The target is a cysteine hydrolase family protein from Gammaproteobacteria.

Target sequence: MNFDTTNPLLMLIDLQNAIDDPSWGVRNNPEAEDKIQALLKVWREKKRPILHIKHMSTESESKYFPGTAGNDFKQFAMPLDSEDIIEKDTNSAFIRTNLDGYLQERSISEVVIVGVITNNSVEATARMSGNLGYKTFVVSDATYTFDMKDFAGQLHTAETVHNISLANLQGEYAHILNTEEVLKRIVSGEY

The site spans loops, a strand and a neighboring helix, with acidic side chains scattered among hydrophobic patches. The binder is a helical minibinder of 83 residues.

Starting sequence: MSSEELIERLEEAYYAIYRAVYEFFRRLKRRLREFAERRGLDVYSDDSPGGRVVFEIYRRLVNLGMRIQIRLQRLYLAIREAL

This is the structural model for those sequences.
């Protein structure tokens, strides 16, 4: 099954040095960066639209605060000069940004989301994207999160947190695919 | 001066320049937003001719600021690698 259009946008969320801070704890999907690079390579080769979301925390103690090392893009996914960037200061890339207008101006109706963290910026952005009527895909092995305690103090592994977050999106707001499935769709639709 | 001390000074200079560039564009974006608000225009929408013009200028400021910051980061990383 191909994408409905020849112009799906790859959206990379919050891939900044802050995510490597040890204070986050134990993560899942240790190969996610390799998966993201595979997607980036194909999107760049096929000249499909790529958008980088940069988190610009307003909290001075945040690792994502502008002017700290944590705010800089991770080197593995550094934007090219031809690739656009939109800043956000909430979990949703649609809140107080021009993202909806950006997508509409370019006639983009399909969005493929990668990045961090699954249950925060990825989930918030994917949920709003689906609500706004975009055909939204989240790439399961190109997103990740961390161990988390629930409100009762019970620890949940990153894999459990990740899977439940994606389960909440699936069928209601987004389609959940892995990198291989996405690559098959983008390659088979190219003539 | 040791390599570690030189890298530390380079890093300090880089982030000082980064903050200066960030603050400069933040102030420009704020002034444009305040101008738009006084005229009842929305910088996040292109629904009207006046709103479209302000929206486009705002978008260009965001893009220019980010382009400068990325090039600064690339230069910093290249110099650091050479040290």
């Amino acid at each position: 099954m191909n994408f409905d259009t020849t112009n799906p946008l790859l959206m990379l969320i919050d891939l900044q040095n802050a995510i490597d801070d040890p204070s986050w704890g134990v993560r899942n999907n240790p190969e996610a960066e390799d998966k993201i690079q595979a997607l980036l390579k194909v999107w760049r080769e096929k000249k499909r639209p790529i958008l980088h979301i940069k988190h610009m925390s307003t909290e001075s103690e945040s690792k994502y605060f502008p002017g700290t090392a944590g705010n800089d893009f991770k080197q593995f996914a550094m934007p090219l000069d031809s690739e656009d960037i939109i800043e956000k200061d909430t979990n949703s890339a649609f809140i107080r940004t021009n993202l909806d207008g950006y997508l509409q101006e370019r006639s983009i109706s399909e969005v493929v989301i990668v990045g961090v963290i699954t249950n925060n910026s990825v989930e918030a952005t994917a949920r709003m994207s689906g609500n706004l009527g975009y055909k939204t895909f989240v790439v399961s092995d190109a997103t990740y999160t961390f161990d988390m305690k629930d409100f009762a103090g019970q620890l949940h592994t990153a894999e459990t947190v990740h899977n439940i977050s994606l389960a909440n999106l699936q069928g209601e707001y987004a389609h959940i695919l892995n990198t291989e499935e996405v690559l098959k769709r983008i390659v088979s639709g190219e003539y | 001066m040791s390599s570690e001390e030189l890298i530390e000074r380079l890093e300090e200079a880089y982030y000082a320049i980064y903050r200066a560039v960030y603050e400069f564009f933040r102030r420009l974006k704020r002034r444009l937003r305040e101008f738009a608000e006084r005229r009842g225009l929305d910088v996040y929408s292109d629904d009207s001719p006046g709103g479209r013009v302000v929206f486009e200028i705002y978008r260009r400021l965001v893009n220019l600021g980010m382009r400068i910051q990325i090039r600064l980061q690339r230069l910093y990383l290249a110099i650091r690698e050479a040290l």

All structures and binding changes here are computed predictions, not measurements. Each variant mutates the reference, meaning the best binder so far, and is compared with it.

## Variant 1: Gln73Asp

Gln73, on the binder's second helix, lies against target Asp72 and Met78 and hydrogen-bonds to the Phe73 backbone. Gln73Asp leaves the predicted hold on the target looser and is dropped. The variant cannot be placed reliably. Aspartate probably suffers from lacking the amide's hydrogen-bond donor and bringing negative charge near target Asp72.

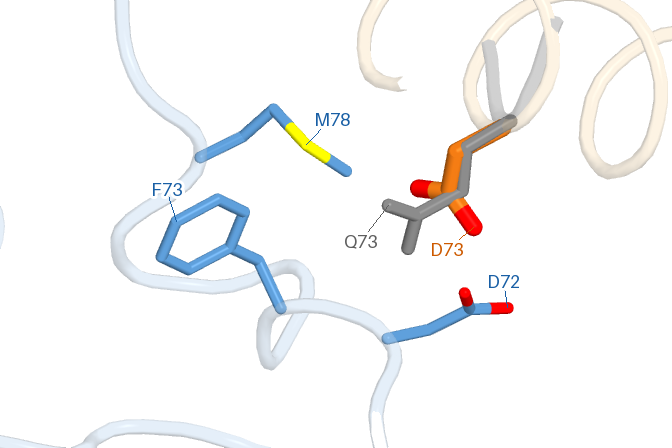
Gln73Asp overlaid on the reference pose, with the old side chain gray, the new one orange, and target Asp72, Phe73 and Met78 blue. In every panel, a dashed line is a polar contact in that particular model; the text follows the consensus of the predictions, so the two can differ.

## Variant 2: Leu77Tyr

Binder Leu77, a turn further along, touches target Gln75. On this prediction, Leu77Tyr would make binding stronger, and it joins the reference. Tyrosine keeps that contact and adds a hydrogen bond to target Asp72, which likely outweighs the loss of packing between binder Met66 and target Lys54.

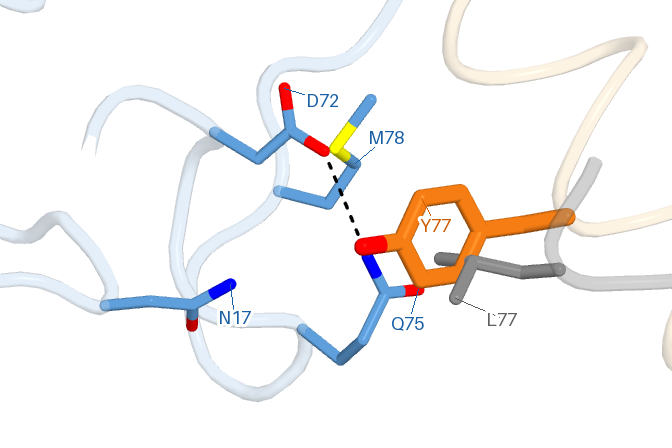
Leu77Tyr with target Asn17, Asp72, Gln75 and Met78.

## Variant 3: Leu64Ile

Leu64, on the binder's second helix, has no lasting contact with the target. Applied to the reference, Leu64Ile is computed to be binding-neutral and is not kept. Isoleucine also stays off the target, which probably explains the result, although a few nearby contacts shift.

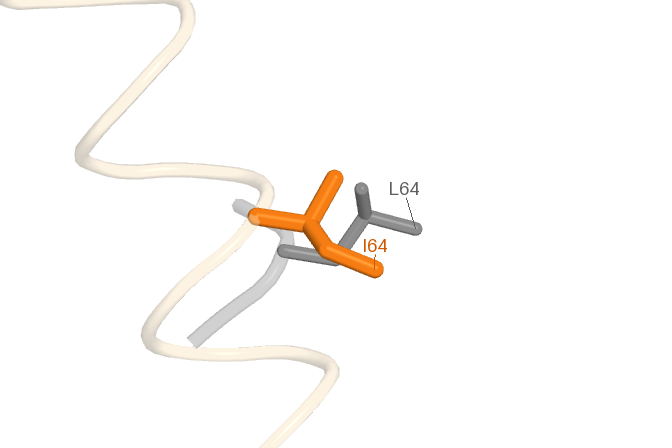
Leu64Ile, with no target residue near enough to draw.

## Variant 4: Tyr44Phe + Arg67Gln + Gln73Tyr

Tyr44, in the binder's loop, rests on target Arg96 and Thr97 and bonds to the Arg96 backbone. Binder Arg67 forms a salt bridge with target Asp84 and bonds to the backbone of Asp81 and Glu83, while binder Gln73 holds the target's Phe73 backbone. The variant's predicted affinity is far lower, so the reference stands. No dependable pose emerges. Each mutation removes a hydrogen-bonding group, but their effects cannot be separated.

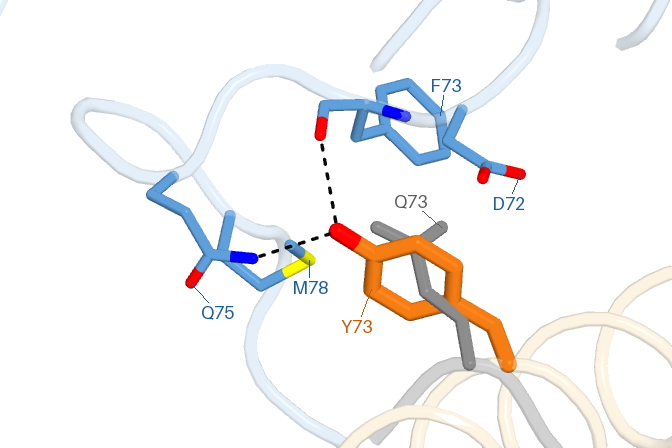
Gln73Tyr with target Asp72, Phe73, Gln75 and Met78.

## Variant 5: Lys29Leu + Arg59Gln + Arg67Asn

Binder Lys29, on the first helix, and Arg59 and Arg67, on the second, form salt bridges with target Glu87, Glu105 and Asp84, respectively. Replacing all three leaves the modelled hold much looser, and the variant is discarded. Its placement is uncertain, plausibly because three positive charges facing an acidic surface disappear together.

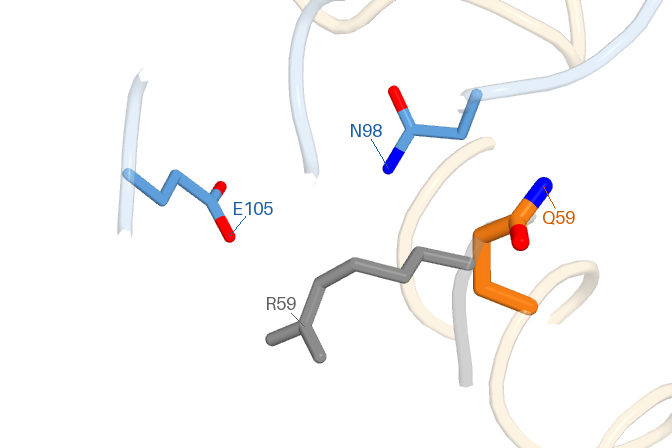
Arg59Gln with target Asn98 and Glu105.

## Variant 6: Tyr44Glu + Phe55Leu + Gln73Ile

Binder Tyr44 sits on target Arg96 and Thr97, Phe55 of the second helix on target Asn98 and Gly101, and binder Gln73 on target Asp72 and Met78. On this prediction, the mutations would make binding much weaker, and none is kept. No clear binding mode appears. The loss of two aromatic rings and of the glutamine's backbone bond could both contribute.

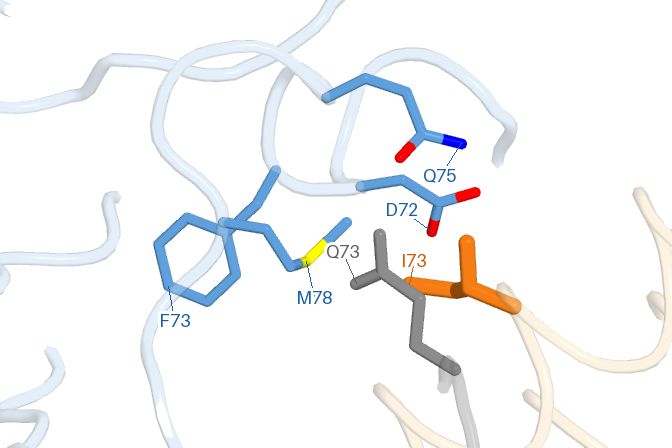
Gln73Ile with target Asp72, Phe73, Gln75 and Met78.

## Variant 7: Gly65Lys

Gly65, midway along the binder's second helix, makes no consistent target contact. Gly65Lys is predicted to be binding-neutral, so glycine stays. The lysine does reach target Glu87 and form a salt bridge. It may add little because binder Lys29 already pairs with that carboxylate.

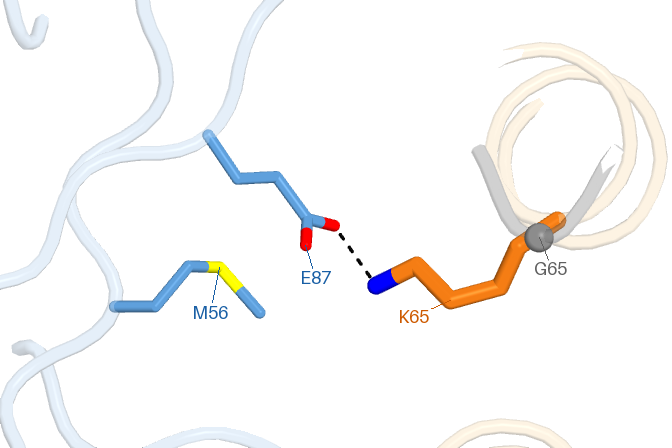
Gly65Lys with target Met56 and Glu87.

## Variant 8: Phe35Tyr + Phe55Met + Met66Gln

Phe35, on the binder's first helix, is off the interface. Binder Phe55 touches target Asn98 and Gly101, and binder Met66 lies against target Ile85 and Glu87. The variant's computed affinity is higher, and it becomes the reference.

Tyr35 stays clear of the target, and Met55 keeps only the Asn98 contact. Gln66 retains the packing and hydrogen-bonds to target Lys54 and Glu87, while binder Asn63 gains a bond to the target's Ile85 backbone. An amide both donates and accepts hydrogen bonds, so it may suit this pair of opposite charges, though it is not tested alone.

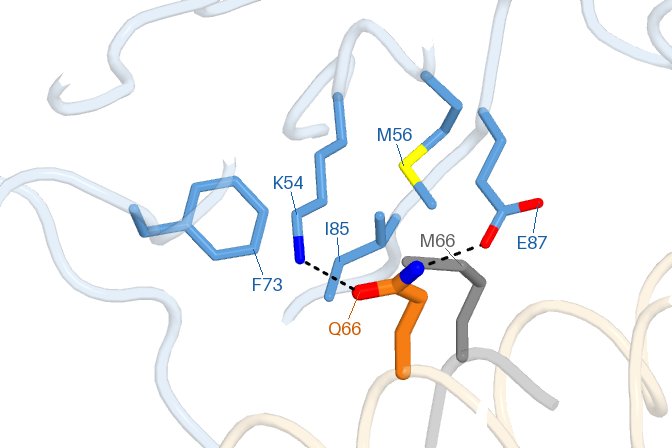
Met66Gln with target Lys54, Met56, Phe73, Ile85 and Glu87.

## Variant 9: Gln73Glu

Binder Gln73 still bonds to the target's Phe73 backbone, beside Asp72 and Met78. Gln73Glu leaves the expected hold far looser and is rejected. The complex has no trustworthy pose. Glutamate is nearly the same shape as glutamine, which points to the missing donor and repulsion from target Asp72 as likely causes.

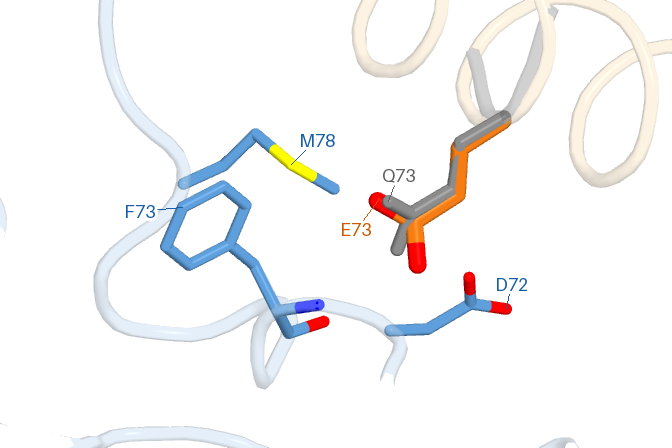
Gln73Glu overlaid on the reference pose, with target Asp72, Phe73 and Met78.

## Variant 10: Ile70Val

Ile70, on the binder's second helix, covers a hydrophobic patch of target Phe73, Met78 and Pro79. On this prediction, Ile70Val would make binding about the same, and isoleucine is retained. Valine reaches all three residues, suggesting that the extra carbon is dispensable.

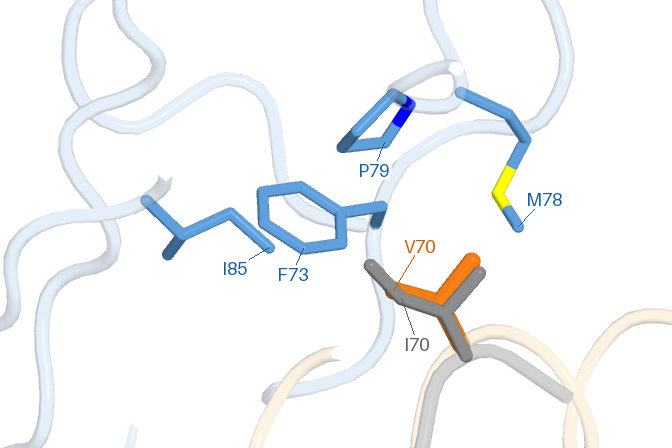
Ile70Val with target Phe73, Met78, Pro79 and Ile85.

## Variant 11: Arg59Tyr

In this reference, binder Arg59 leans on target Tyr102, near the like-charged Arg106. Arg59Tyr strongly disfavors modelled binding and is not adopted. Tyrosine contacts target Asp84, Asn98 and Tyr102 and hydrogen-bonds to Asp84. These apparently useful contacts do not explain the loss.

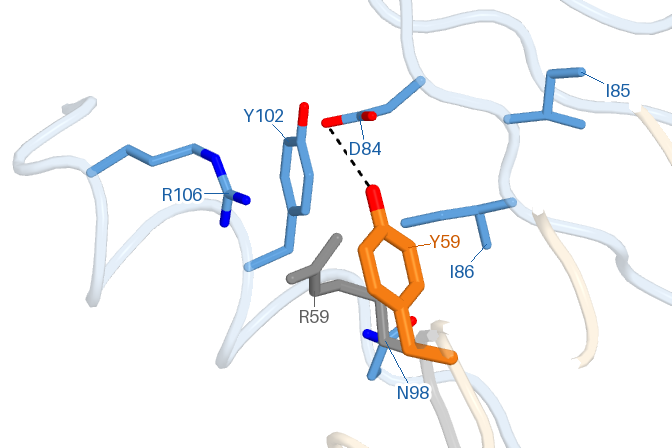
Arg59Tyr with target Asp84, Ile86, Asn98, Tyr102 and Arg106.

## Variant 12: Tyr14Glu

Tyr14, on the binder's first helix, lies against target Asp72 and hydrogen-bonds to it. The Tyr14Glu variant's predicted affinity is much lower, so tyrosine stays. The new contacts are uncertain, but replacing a hydrogen-bond donor with a carboxylate probably turns attraction into repulsion.

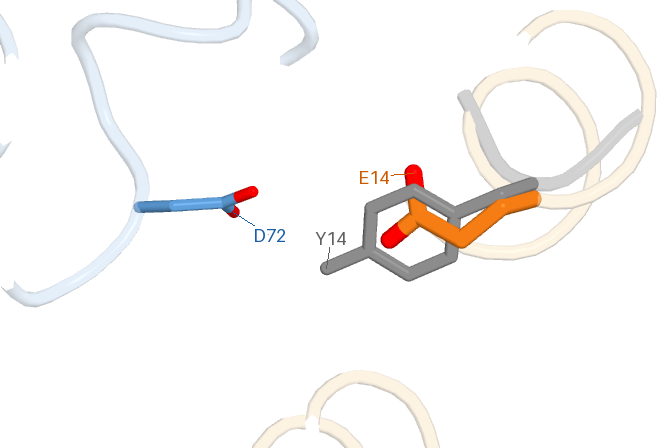
Tyr14Glu overlaid on the reference pose, with target Asp72.

## Variant 13: Lys29Arg + Val62Glu + Gln73Gly

Binder Lys29 pairs with target Glu87, which Val62 of the second helix also touches, and binder Gln73 engages target Asp72, Phe73 and Met78. Together the mutations leave the computed hold far looser and are set aside. Arg29 preserves the salt bridge. Glu62 touches target Ile86 and bonds to the Glu87 backbone but brings two negative charges together, while Gly73 loses the glutamine's contacts. Either of the last two changes could be responsible.

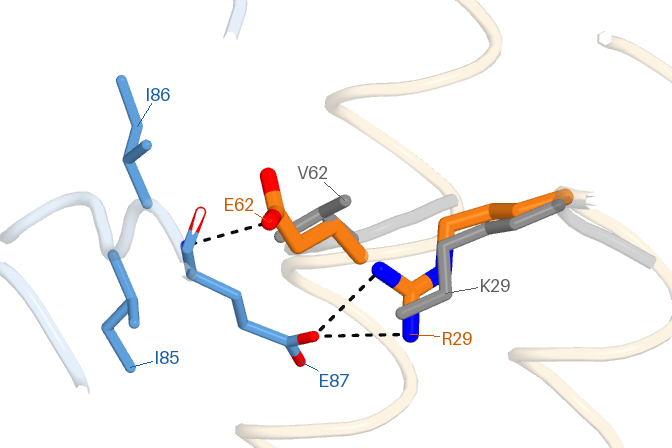
Val62Glu + Lys29Arg with target Ile85, Ile86 and Glu87.

## Variant 14: Arg59Phe

Binder Arg59 remains against target Tyr102 and close to Arg106. On this prediction, Arg59Phe would make binding stronger, and it is carried forward. The ring settles among target Asp84, Ile86, Asn98 and Tyr102, and the like-charge pairing disappears, although binder Asp46 now approaches target Asp100.

Tyrosine also supplies a ring and removes the charge, so the difference presumably lies in its hydroxyl. That group may be costly to bury, or may hold the ring away from target Ile86.

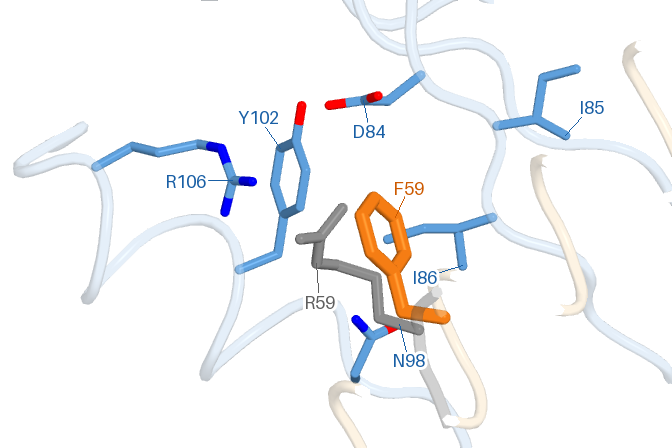
Arg59Phe with target Asp84, Ile86, Asn98, Tyr102 and Arg106.

## Variant 15: Tyr18Val + Asp46Leu + Tyr58Ile

Tyr18, on the binder's first helix, covers target Pro66 and Gly67 and hydrogen-bonds to Asn71. Asp46, in the binder's loop, is near target Asp100, and Tyr58 of the second helix is off the interface. Applied to the reference, the combination is predicted to favor binding and is kept.

Val18 only grazes target Gly67, Leu46 rests on target Asp100, and Ile58 has no stable partner on the target. Relief of charge repulsion at position 46 may outweigh the lost tyrosine contacts, but no variant isolates it.

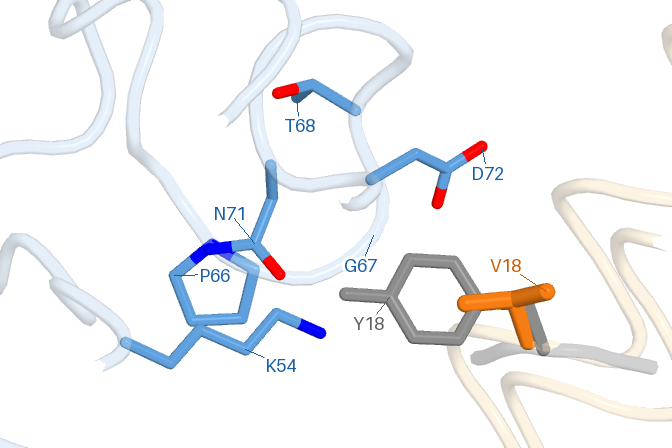
Tyr18Val with target Pro66, Gly67, Thr68 and Asn71.

## The resulting design

Variant 15 is the best overall, with predicted binding far stronger than at the start. It carries Tyr18Val + Phe35Tyr + Asp46Leu + Phe55Met + Tyr58Ile + Arg59Phe + Met66Gln + Leu77Tyr.

Final sequence: MSSEELIERLEEAYYAIVRAVYEFFRRLKRRLREYAERRGLDVYSLDSPGGRVVMEIIFRLVNLGQRIQIRLQRLYYAIREAL

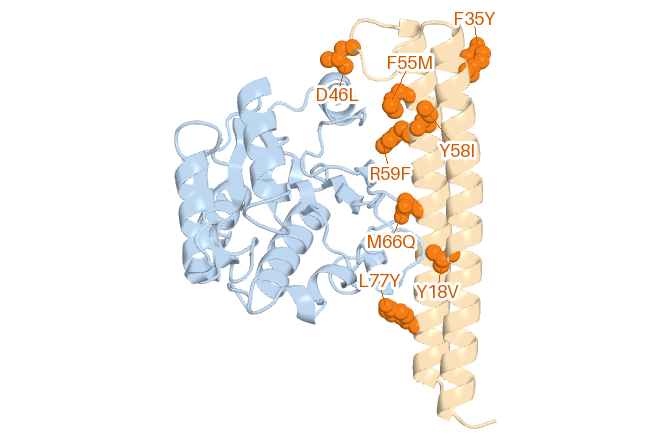
The whole final complex, with the target pale blue, the binder pale orange, and side chains that differ from the start as orange spheres.

## What the target wants

The predictions favor neutral hydrogen-bond donors around the target's Asp72 loop. Single mutations support binder Tyr14, Gln73 and Tyr77, the last of which bonds to target Asn17 in the final complex. They also favor nonpolar side chains on the hydrophobic patches: phenylalanine at binder position 59, and isoleucine or valine at 70.

Support for binder Gln66 and Leu46, and for keeping the positive Lys29 and Arg67, is less direct because it comes from combined mutations. An extra salt bridge from position 65 brings no predicted gain.

The predictions argue against acidic residues at binder positions 14 and 73, and more tentatively at 46 and 62, all of which face target carboxylates. They also argue against tyrosine at 59, despite the hydrogen bond it makes.